# Interface variants of a minibinder against tubulin-specific chaperone A

The starting design was a 63-residue, three-helix minibinder that laid its second and third helices against a helical face of the target, tubulin-specific chaperone A. All structures and binding effects described here were predicted by computation, and none was measured.

Target sequence: MADPRVKQIKIKTGVVKRLTKEKVSYEKEVVKTEEKVEKMKEDKKDEYEIKKMIEVLQESKMMIPDTLKRLNNAYSDLENLLTKEEDLKETEEYKAGQTALEEAKAVMPSS

Starting design: SDFAEAVASIIRKFLSIIEAVARGDKSPNPDEEFNKIFESVEKNDELFIIAIRLTSILEKIIQ

Predicted structure:
């Protein structure tokens, strides 16, 4: 029988972990798209095609602040839950939550 | 192809989540279902990108 508190920790940990990976993935996509735009300019591709690729780049760039906002919310939510449920600190789920917070912090700005 | 089938599977799972939300179902938890989808594709970069794009859209709809 699953403890509802342990289940909540597991779910919120998963949200933090996937948003952390999403931010990294979008950042990699931006770098790849920036490189593609530069190559298209060097190859003197059609200006319309370059403009379309710049639009793709802008869309990818906009996903990063959105993902960061969602990550900040998920981080605070999990952090608050772990603080409230210190009785569960020896569970594997609790420890995984702490690890997820540490990993998320590494990709968040220090402000 | 295997890739097309994998993408179709992801889309069907996302549609199932949308349908449950549209019915007003509180079970299953959307975050739990999103987590399961991501775990299934986390080692495949192409499927992962598709999953994160779909999740971003759905979270805006649900929230």
């Amino acid at each position: 029988m699953a403890d509802p508190r342990v289940k909540q920790i597991k779910i919120k940990t998963g949200v933090v972990k996937r948003l952390t990976k999403e931010k990294v993935s979008y950042e990699k996509e931006v770098v790849k798209t920036e490189e593609k735009v530069e190559k298209m300019k060097e190859d003197k591709k059609d200006e319309y095609e370059i403009k379309k690729m710049i639009e793709v780049l802008q869309e990818s760039k906009m996903m990063i602040p959105d993902t960061l906002k969602r990550l900040n919310n998920a981080y605070s939510d999990l952090e608050n839950l772990l603080t409230k449920e210190e009785d569960l600190k020896e569970t594997e789920e609790y420890k995984a939550g702490q690890t997820a917070l540490e990993e998320a912090k590494a990709v968040m700005p220090s402000s | 192809s295997d890739f097309a089938e994998a993408v179709a599977s992801i889309i069907r799972k996302f549609l199932s989540i949308i349908e449950a939300v549209a019915r007003g179902d509180k079970s299953p938890n959307p975050d739990e279902e999103f987590n399961k989808i991501f775990e299934s594709v986390e080692k495949n970069d192409e499927l992962f990108i598709i999953a994160i794009r779909l999740t971003s859209i759905l979270e805006k709809i649900i929230q």

On helix 2, binder Asp31, Phe34, Asn35 and Phe38 gathered around target Arg18, while binder Glu32 paired with target Lys7. On helix 3, binder Phe48 and Ile52 covered the target surface from Lys21 to Tyr26. Farther along, binder Arg53 formed salt bridges with target Glu29 and Glu59, and binder Ser56 and Glu59 engaged target Arg70.

## Charged contacts along helices 2 and 3

Trial 1 tested p.Ser56Glu/p.Glu59Arg, and the prediction, in short, was likely no change in binding. On helix 3, binder Glu56 replaced a hydrogen bond to target Arg70 with a salt bridge, but sat near the acidic target residues Glu22 and Asp66. Binder Arg59 gave up the glutamate's salt bridges to target Arg18 and Arg70 and placed a positive charge beside the latter. Gains and losses may have offset each other, and the pair was not kept.

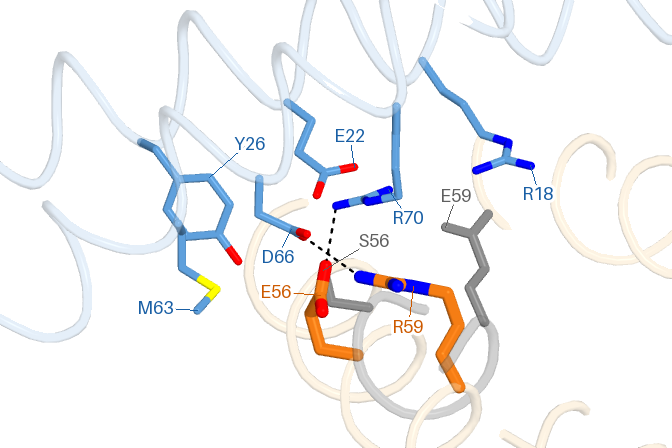
The p.Ser56Glu/p.Glu59Arg edits, with old side chains in gray, new ones in orange and target residues, including Arg18, Glu22, Asp66 and Arg70, in blue. In every panel, a dashed line is a polar contact in that particular model; some don't hold up in repeat predictions, and the text doesn't count them.

In trial 2, the predicted affinity of the p.Phe38Lys variant came out behind that of the starting design. The original ring on helix 2 had rested against target Arg18 and Glu22. Lysine formed a salt bridge with the glutamate but brought like charge close to the arginine, and binder Asp31 and Glu32 lost their salt bridges. A positive charge therefore seemed poorly suited to this spot, and the edit was dropped.

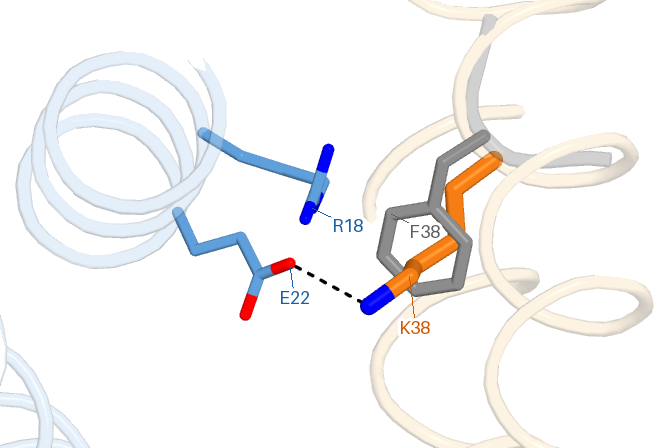
The p.Phe38Lys edit beside target Arg18 and Glu22, with the old binder laid onto the new pose.

Trial 3, p.Arg53Tyr, was a probable wash for modeled binding. The helix 3 arginine's salt bridges to target Glu29 and Glu59 gave way to ring contacts with target Tyr26 and Met63 and a hydrogen bond to target Ser60. Binder Ile52 and Ser56 also gained hydrogen bonds to target Tyr26. The new interactions apparently only made up for the old, and the starting design stayed in place.

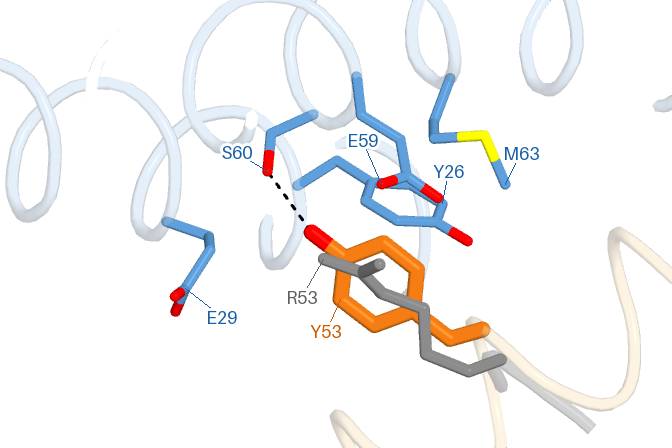
The p.Arg53Tyr edit among target Tyr26, Glu29, Glu59, Ser60 and Met63.

## Helix 1 and the approach to target Ile11

For trial 4, modeling suggested that the binder retained its affinity upon p.Ser9Asn. Neither side chain at this helix 1 position made lasting contact with the target, consistent with a polar exchange away from the interface. The edit was not kept.

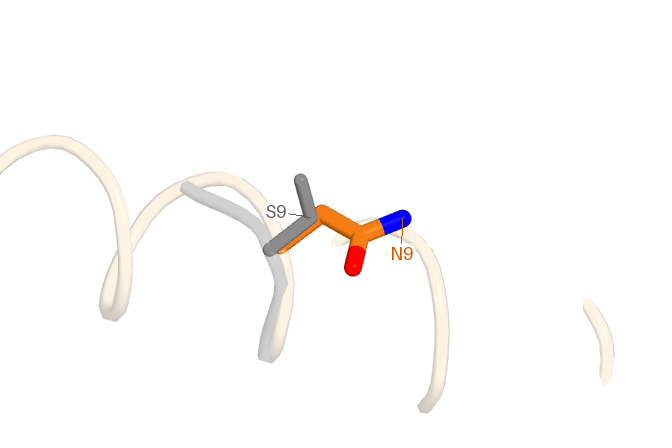
The p.Ser9Asn edit, with no target residue close enough to be drawn.

For the p.Asn29Ile variant in trial 5, predicted binding deteriorated sharply. Binder Asn29, in the loop before helix 2, had only grazed target Ile11, and the variant could not be placed reliably on the target. So slight a contact did not explain the loss. Asparagine can adopt backbone shapes that the branched isoleucine disfavors, so the loop may have been disturbed. The edit was rejected.

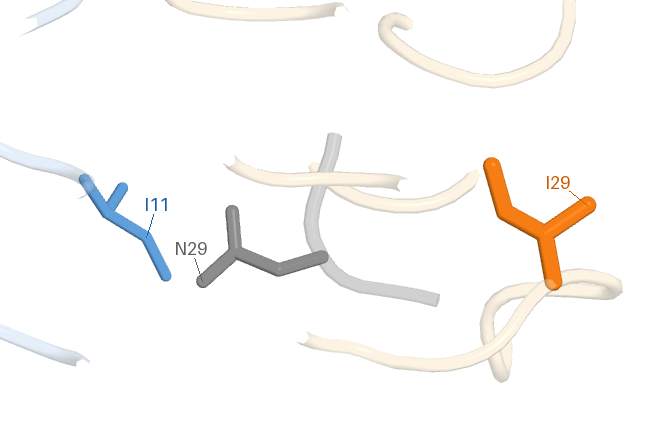
The p.Asn29Ile edit near target Ile11, with the variant laid onto the earlier design's pose.

Trial 6 combined p.Phe34Lys/p.Asn35Val, and the computed verdict was likely much worse binding. On helix 2, binder Phe34 had leaned on target Arg18, while binder Asn35 touched target Gly14 and hydrogen-bonded to target Arg18 and the Ile11 backbone. No dependable arrangement emerged for the variant. Lysine could have repelled the arginine, and a valine side chain cannot form hydrogen bonds, but the trial did not separate these effects. Both edits were discarded.

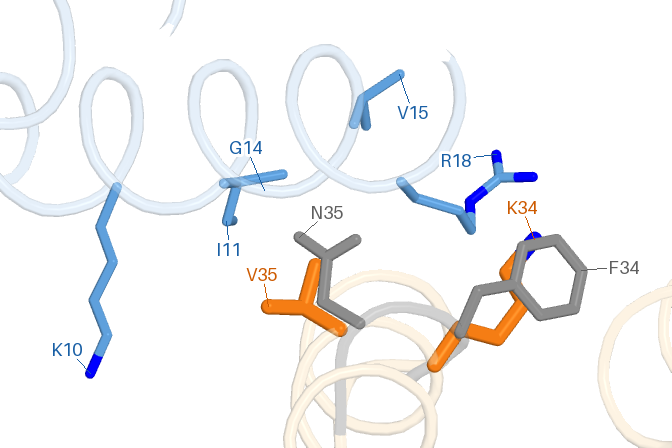
The p.Phe34Lys/p.Asn35Val edits facing target Lys10, Ile11, Gly14, Val15 and Arg18.

## Helix 3 against target Lys21 to Glu29

In trial 7, the predicted affinity of the p.Ile52Ala variant came out far ahead of the starting design. Alanine kept the isoleucine's contacts with target Glu22 and Tyr26 despite being much smaller. Binder Ile49 now reached target Ser25 and Tyr26, and binder Ser56 hydrogen-bonded to target Asp66, although binder Arg53 lost its salt bridge to target Glu29. The bulkier side chain had plausibly propped the helices apart, whereas a methyl group let its neighbors settle against the target. This variant became the best design so far.

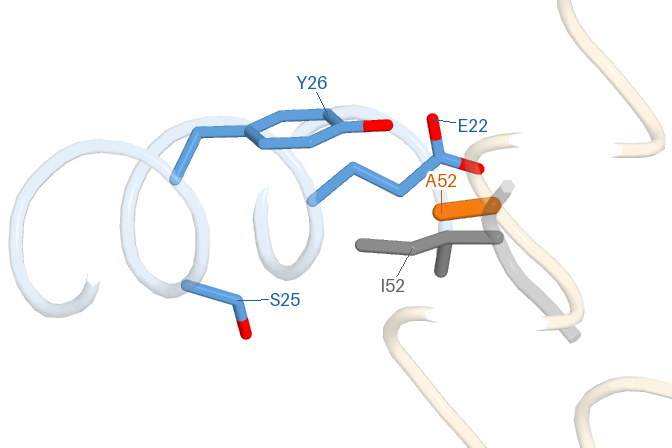
The p.Ile52Ala edit against target Glu22, Ser25 and Tyr26.

Trial 8 added p.Ile49Leu, a probable improvement in modeled binding. One helical turn from binder Ala52, leucine preserved the contacts with target Ser25 and Tyr26 and extended them to target Glu29. The two side chains are equal in size, but leucine branches farther from the backbone, which may have fitted this surface better. The edit was carried forward with p.Ile52Ala.

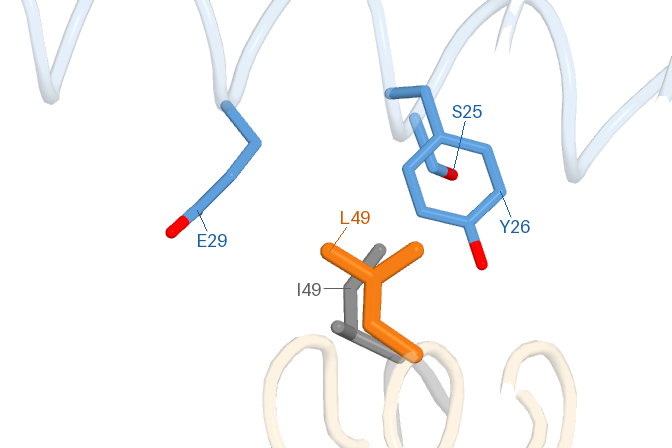
The p.Ile49Leu edit against target Ser25, Tyr26 and Glu29.

In trial 9, modeling suggested that upon p.Phe48Asp the binder lost a great deal of affinity. The phenylalanine had spanned target Lys21, Glu22 and Ser25, whereas aspartate reached only the lysine, forming a salt bridge. The backbone hydrogen bond between binder Glu42 and target Lys21 disappeared, as did the contact of binder Leu49 with target Ser25. New charge pairs, including binder Asp45 with target Lys28, apparently could not replace the ring's broad nonpolar coverage. Binder Phe48 was retained.

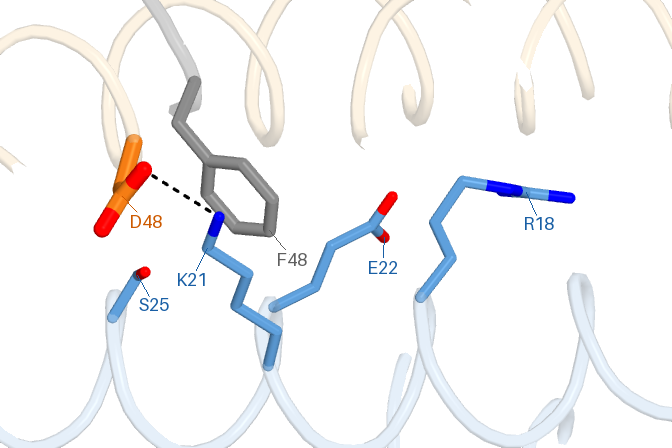
The p.Phe48Asp edit beside target Arg18, Lys21, Glu22 and Ser25.

## Side chains facing target Arg18 and Tyr26

For the p.Phe38Leu/p.Lys60Arg variant in trial 10, predicted binding persisted essentially unchanged. Binder Leu38 still touched target Arg18 but no longer reached target Glu22. On helix 3, binder Arg60 reproduced the lysine's salt bridge with target Asp66. Each edit preserved the general chemistry of its position, which may explain the even result, and neither was kept.

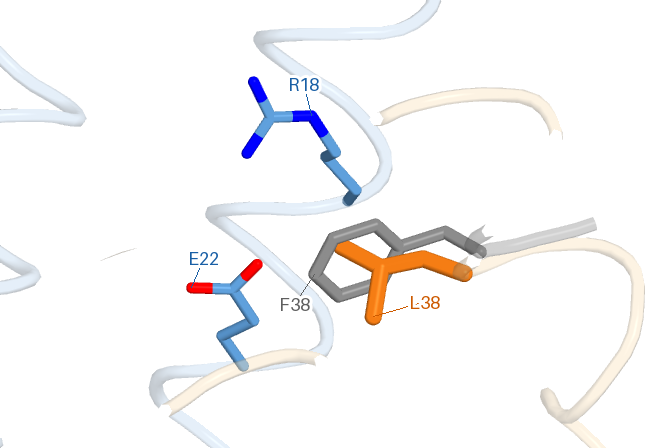
The p.Phe38Leu edit beside target Arg18 and Glu22.

Trial 11 tested p.Phe38Ala, and the prediction, in brief, was likely better binding. Alanine also touched only target Arg18. Binder Asn29 and Asn35 gained contacts with target Ile11 and Val15, respectively, while binder Asp31 lost its salt bridge to target Arg18. Together with the lysine and leucine variants, this suggested that a small, uncharged side chain let helix 2 sit more comfortably. The edit joined the best design so far.

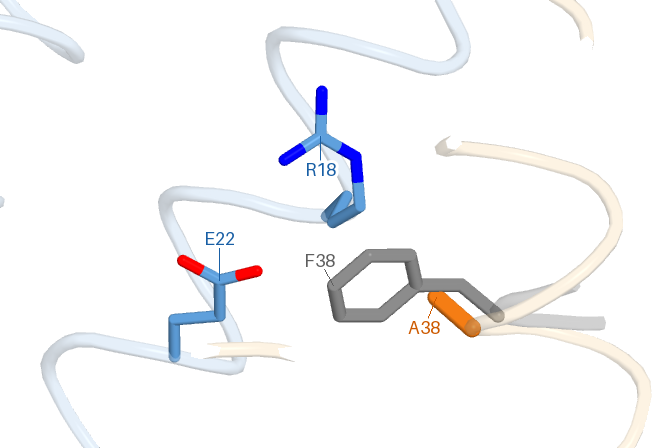
The p.Phe38Ala edit beside target Arg18 and Glu22.

In trial 12, the computed affinity of the p.Asp31Glu/p.Leu49Phe variant fell behind the best design so far. Binder Glu31 touched target Val15 as the aspartate had. Binder Phe49 kept target Tyr26 and Glu29 but lost Ser25, and binder Ala52 and Ser56 parted from target Tyr26 and Asp66, respectively. The larger ring may have lifted helix 3, although neither edit was tested alone. The pair was rejected.

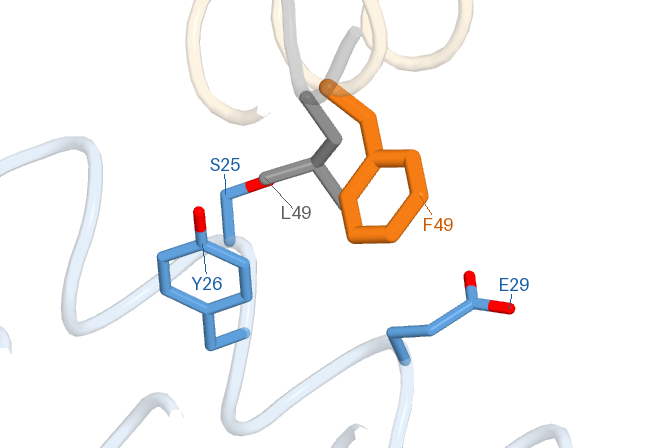
The p.Leu49Phe edit against target Ser25, Tyr26 and Glu29.

## Outlying positions and the patch around target Asp66

Trial 13, p.Pro28Val/p.Leu58Thr, was a probable improvement in predicted binding. Neither binder position, 28 in the loop or 58 on helix 3, held a stable contact with the target before or after. Elsewhere, binder Asn29 left target Ile11, and binder Glu59 and Lys60 lost their respective salt bridges to target Arg18 and Asp66. The contacts did not explain the gain, and neither edit could be credited alone. Both were carried forward.

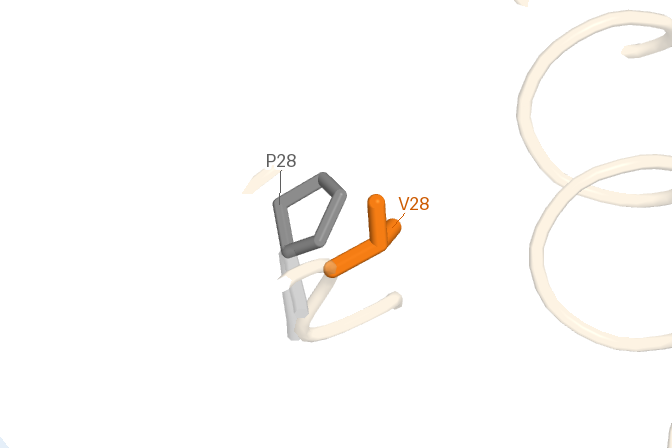
The p.Pro28Val edit, with no target residue close enough to be drawn.

For trial 14, modeling suggested that the binder kept its affinity upon p.Ile11Leu/p.Ser56Arg. Binder position 11, on helix 1, remained out of steady contact. Binder Arg56 exchanged the serine's hydrogen bond to target Asp66 for salt bridges with target Glu22 and Asp66 and a hydrogen bond to target Thr67. It also approached target Arg18 and Arg70, whose like charge may have canceled the benefit. The edits were not adopted.

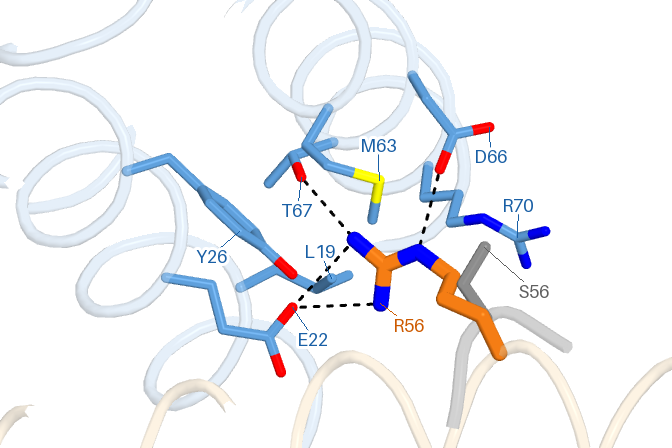
The p.Ser56Arg edit among target residues including Glu22, Asp66, Thr67 and Arg70.

## The amino terminus and the surroundings of the target arginines

For the p.Phe34Ala variant in trial 15, predicted binding held steady. In the best design so far, this helix 2 ring only skimmed target Arg18, and alanine did likewise. The ring thus appeared to contribute little at this stage, but removing it brought no advantage and the edit was left out.

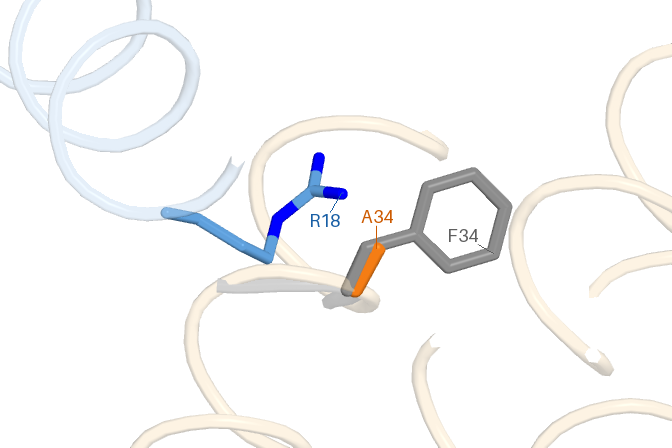
The p.Phe34Ala edit near target Arg18.

Trial 16 introduced p.Ser1Asp, and the computed result was likely no change in binding. The binder's first residue had no persistent target contact in either form, so the added charge presumably lay too far away to matter. Serine was retained.

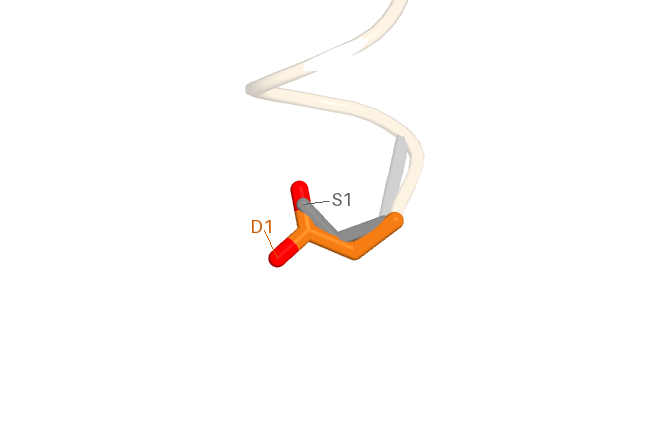
The p.Ser1Asp edit, with no target residue close enough to be drawn.

In trial 17, the predicted affinity of the p.Asn35Val variant came out even with the best design so far. Valine stayed against target Gly14 and Val15 but lost the hydrogen bonds to target Ile11 and Arg18, while binder Glu59 regained its salt bridge to that arginine. The hydrogen bonds seemed dispensable here. This pointed to p.Phe34Lys, or the combination, as the problem in trial 6, though the surrounding design had since changed. The edit was not kept.

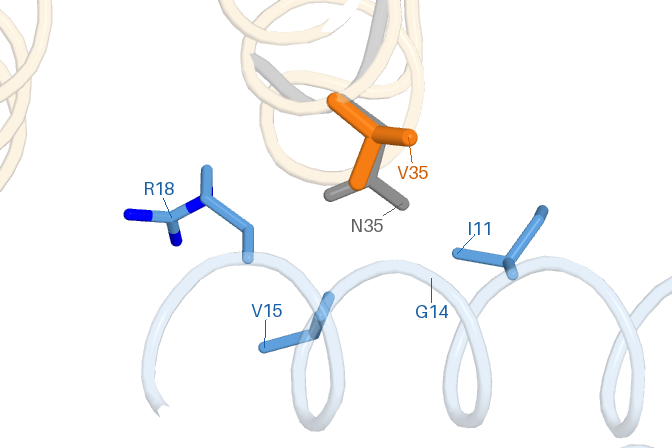
The p.Asn35Val edit facing target Ile11, Gly14, Val15 and Arg18.

Trial 18, p.Ser56Arg/p.Glu59Gln, was a probable wash for modeled binding. Binder Arg56 again paired with target Glu22 and Asp66 while lying near target Arg18 and Arg70. Binder Gln59 held target Arg70 by a hydrogen bond in place of a salt bridge. As in trial 14, binder Ala52 and Arg53 lost interactions with target Tyr26, suggesting that the long arginine gained contacts at its neighbors' expense. Neither edit was adopted.

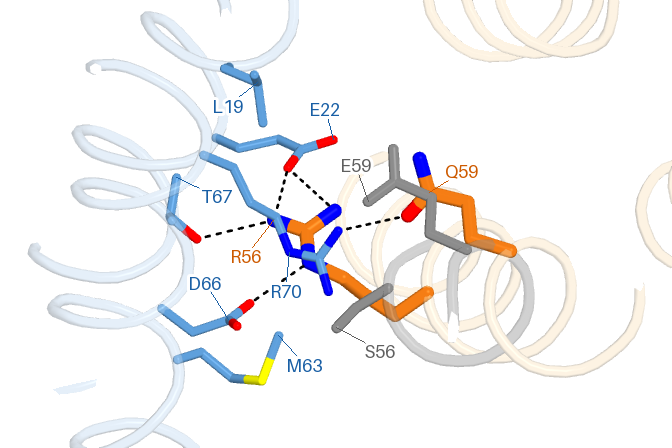
The p.Ser56Arg/p.Glu59Gln edits among target residues including Glu22, Met63, Asp66, Thr67 and Arg70.

## The interface as a whole

The best design overall came from trial 13 and carried p.Pro28Val/p.Phe38Ala/p.Ile49Leu/p.Ile52Ala/p.Leu58Thr. Its predicted binding ranked far above that of the starting design, and its interface was modeled with confidence.

Final design: SDFAEAVASIIRKFLSIIEAVARGDKSVNPDEEFNKIAESVEKNDELFLIAARLTSITEKIIQ

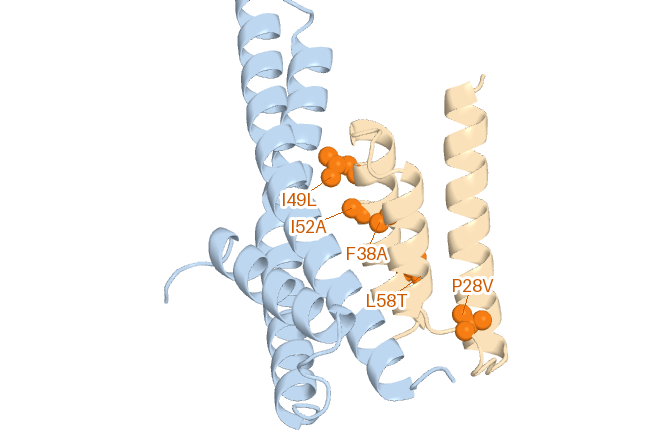
The final complex, with the target in pale blue, the binder in pale orange and side chains that differ from the start as orange spheres.

The predictions favored a closely fitting nonpolar surface along the target helix from Arg18 to Glu29. On the binder, this meant an aromatic ring at 48 across target Lys21, Glu22 and Ser25, leucine at 49 against target Ser25, Tyr26 and Glu29, and alanines at 38 and 52, where extra bulk appeared unhelpful. Polar contacts flanked this center, with binder Glu32, Arg53, Ser56 and Glu59 meeting target Lys7, Ser60, Asp66 and Arg70, respectively. Binder positions 35, 53, 56 and 59 tolerated other chemistry, but new salt bridges in the mixed-charge patch around target Asp66 brought no predicted gain.

The predictions disfavored lysine at binder position 38, aspartate at 48 and isoleucine in place of the loop residue Asn29. With less certainty, because each came with a second edit, they also argued against lysine at 34 and phenylalanine at 49.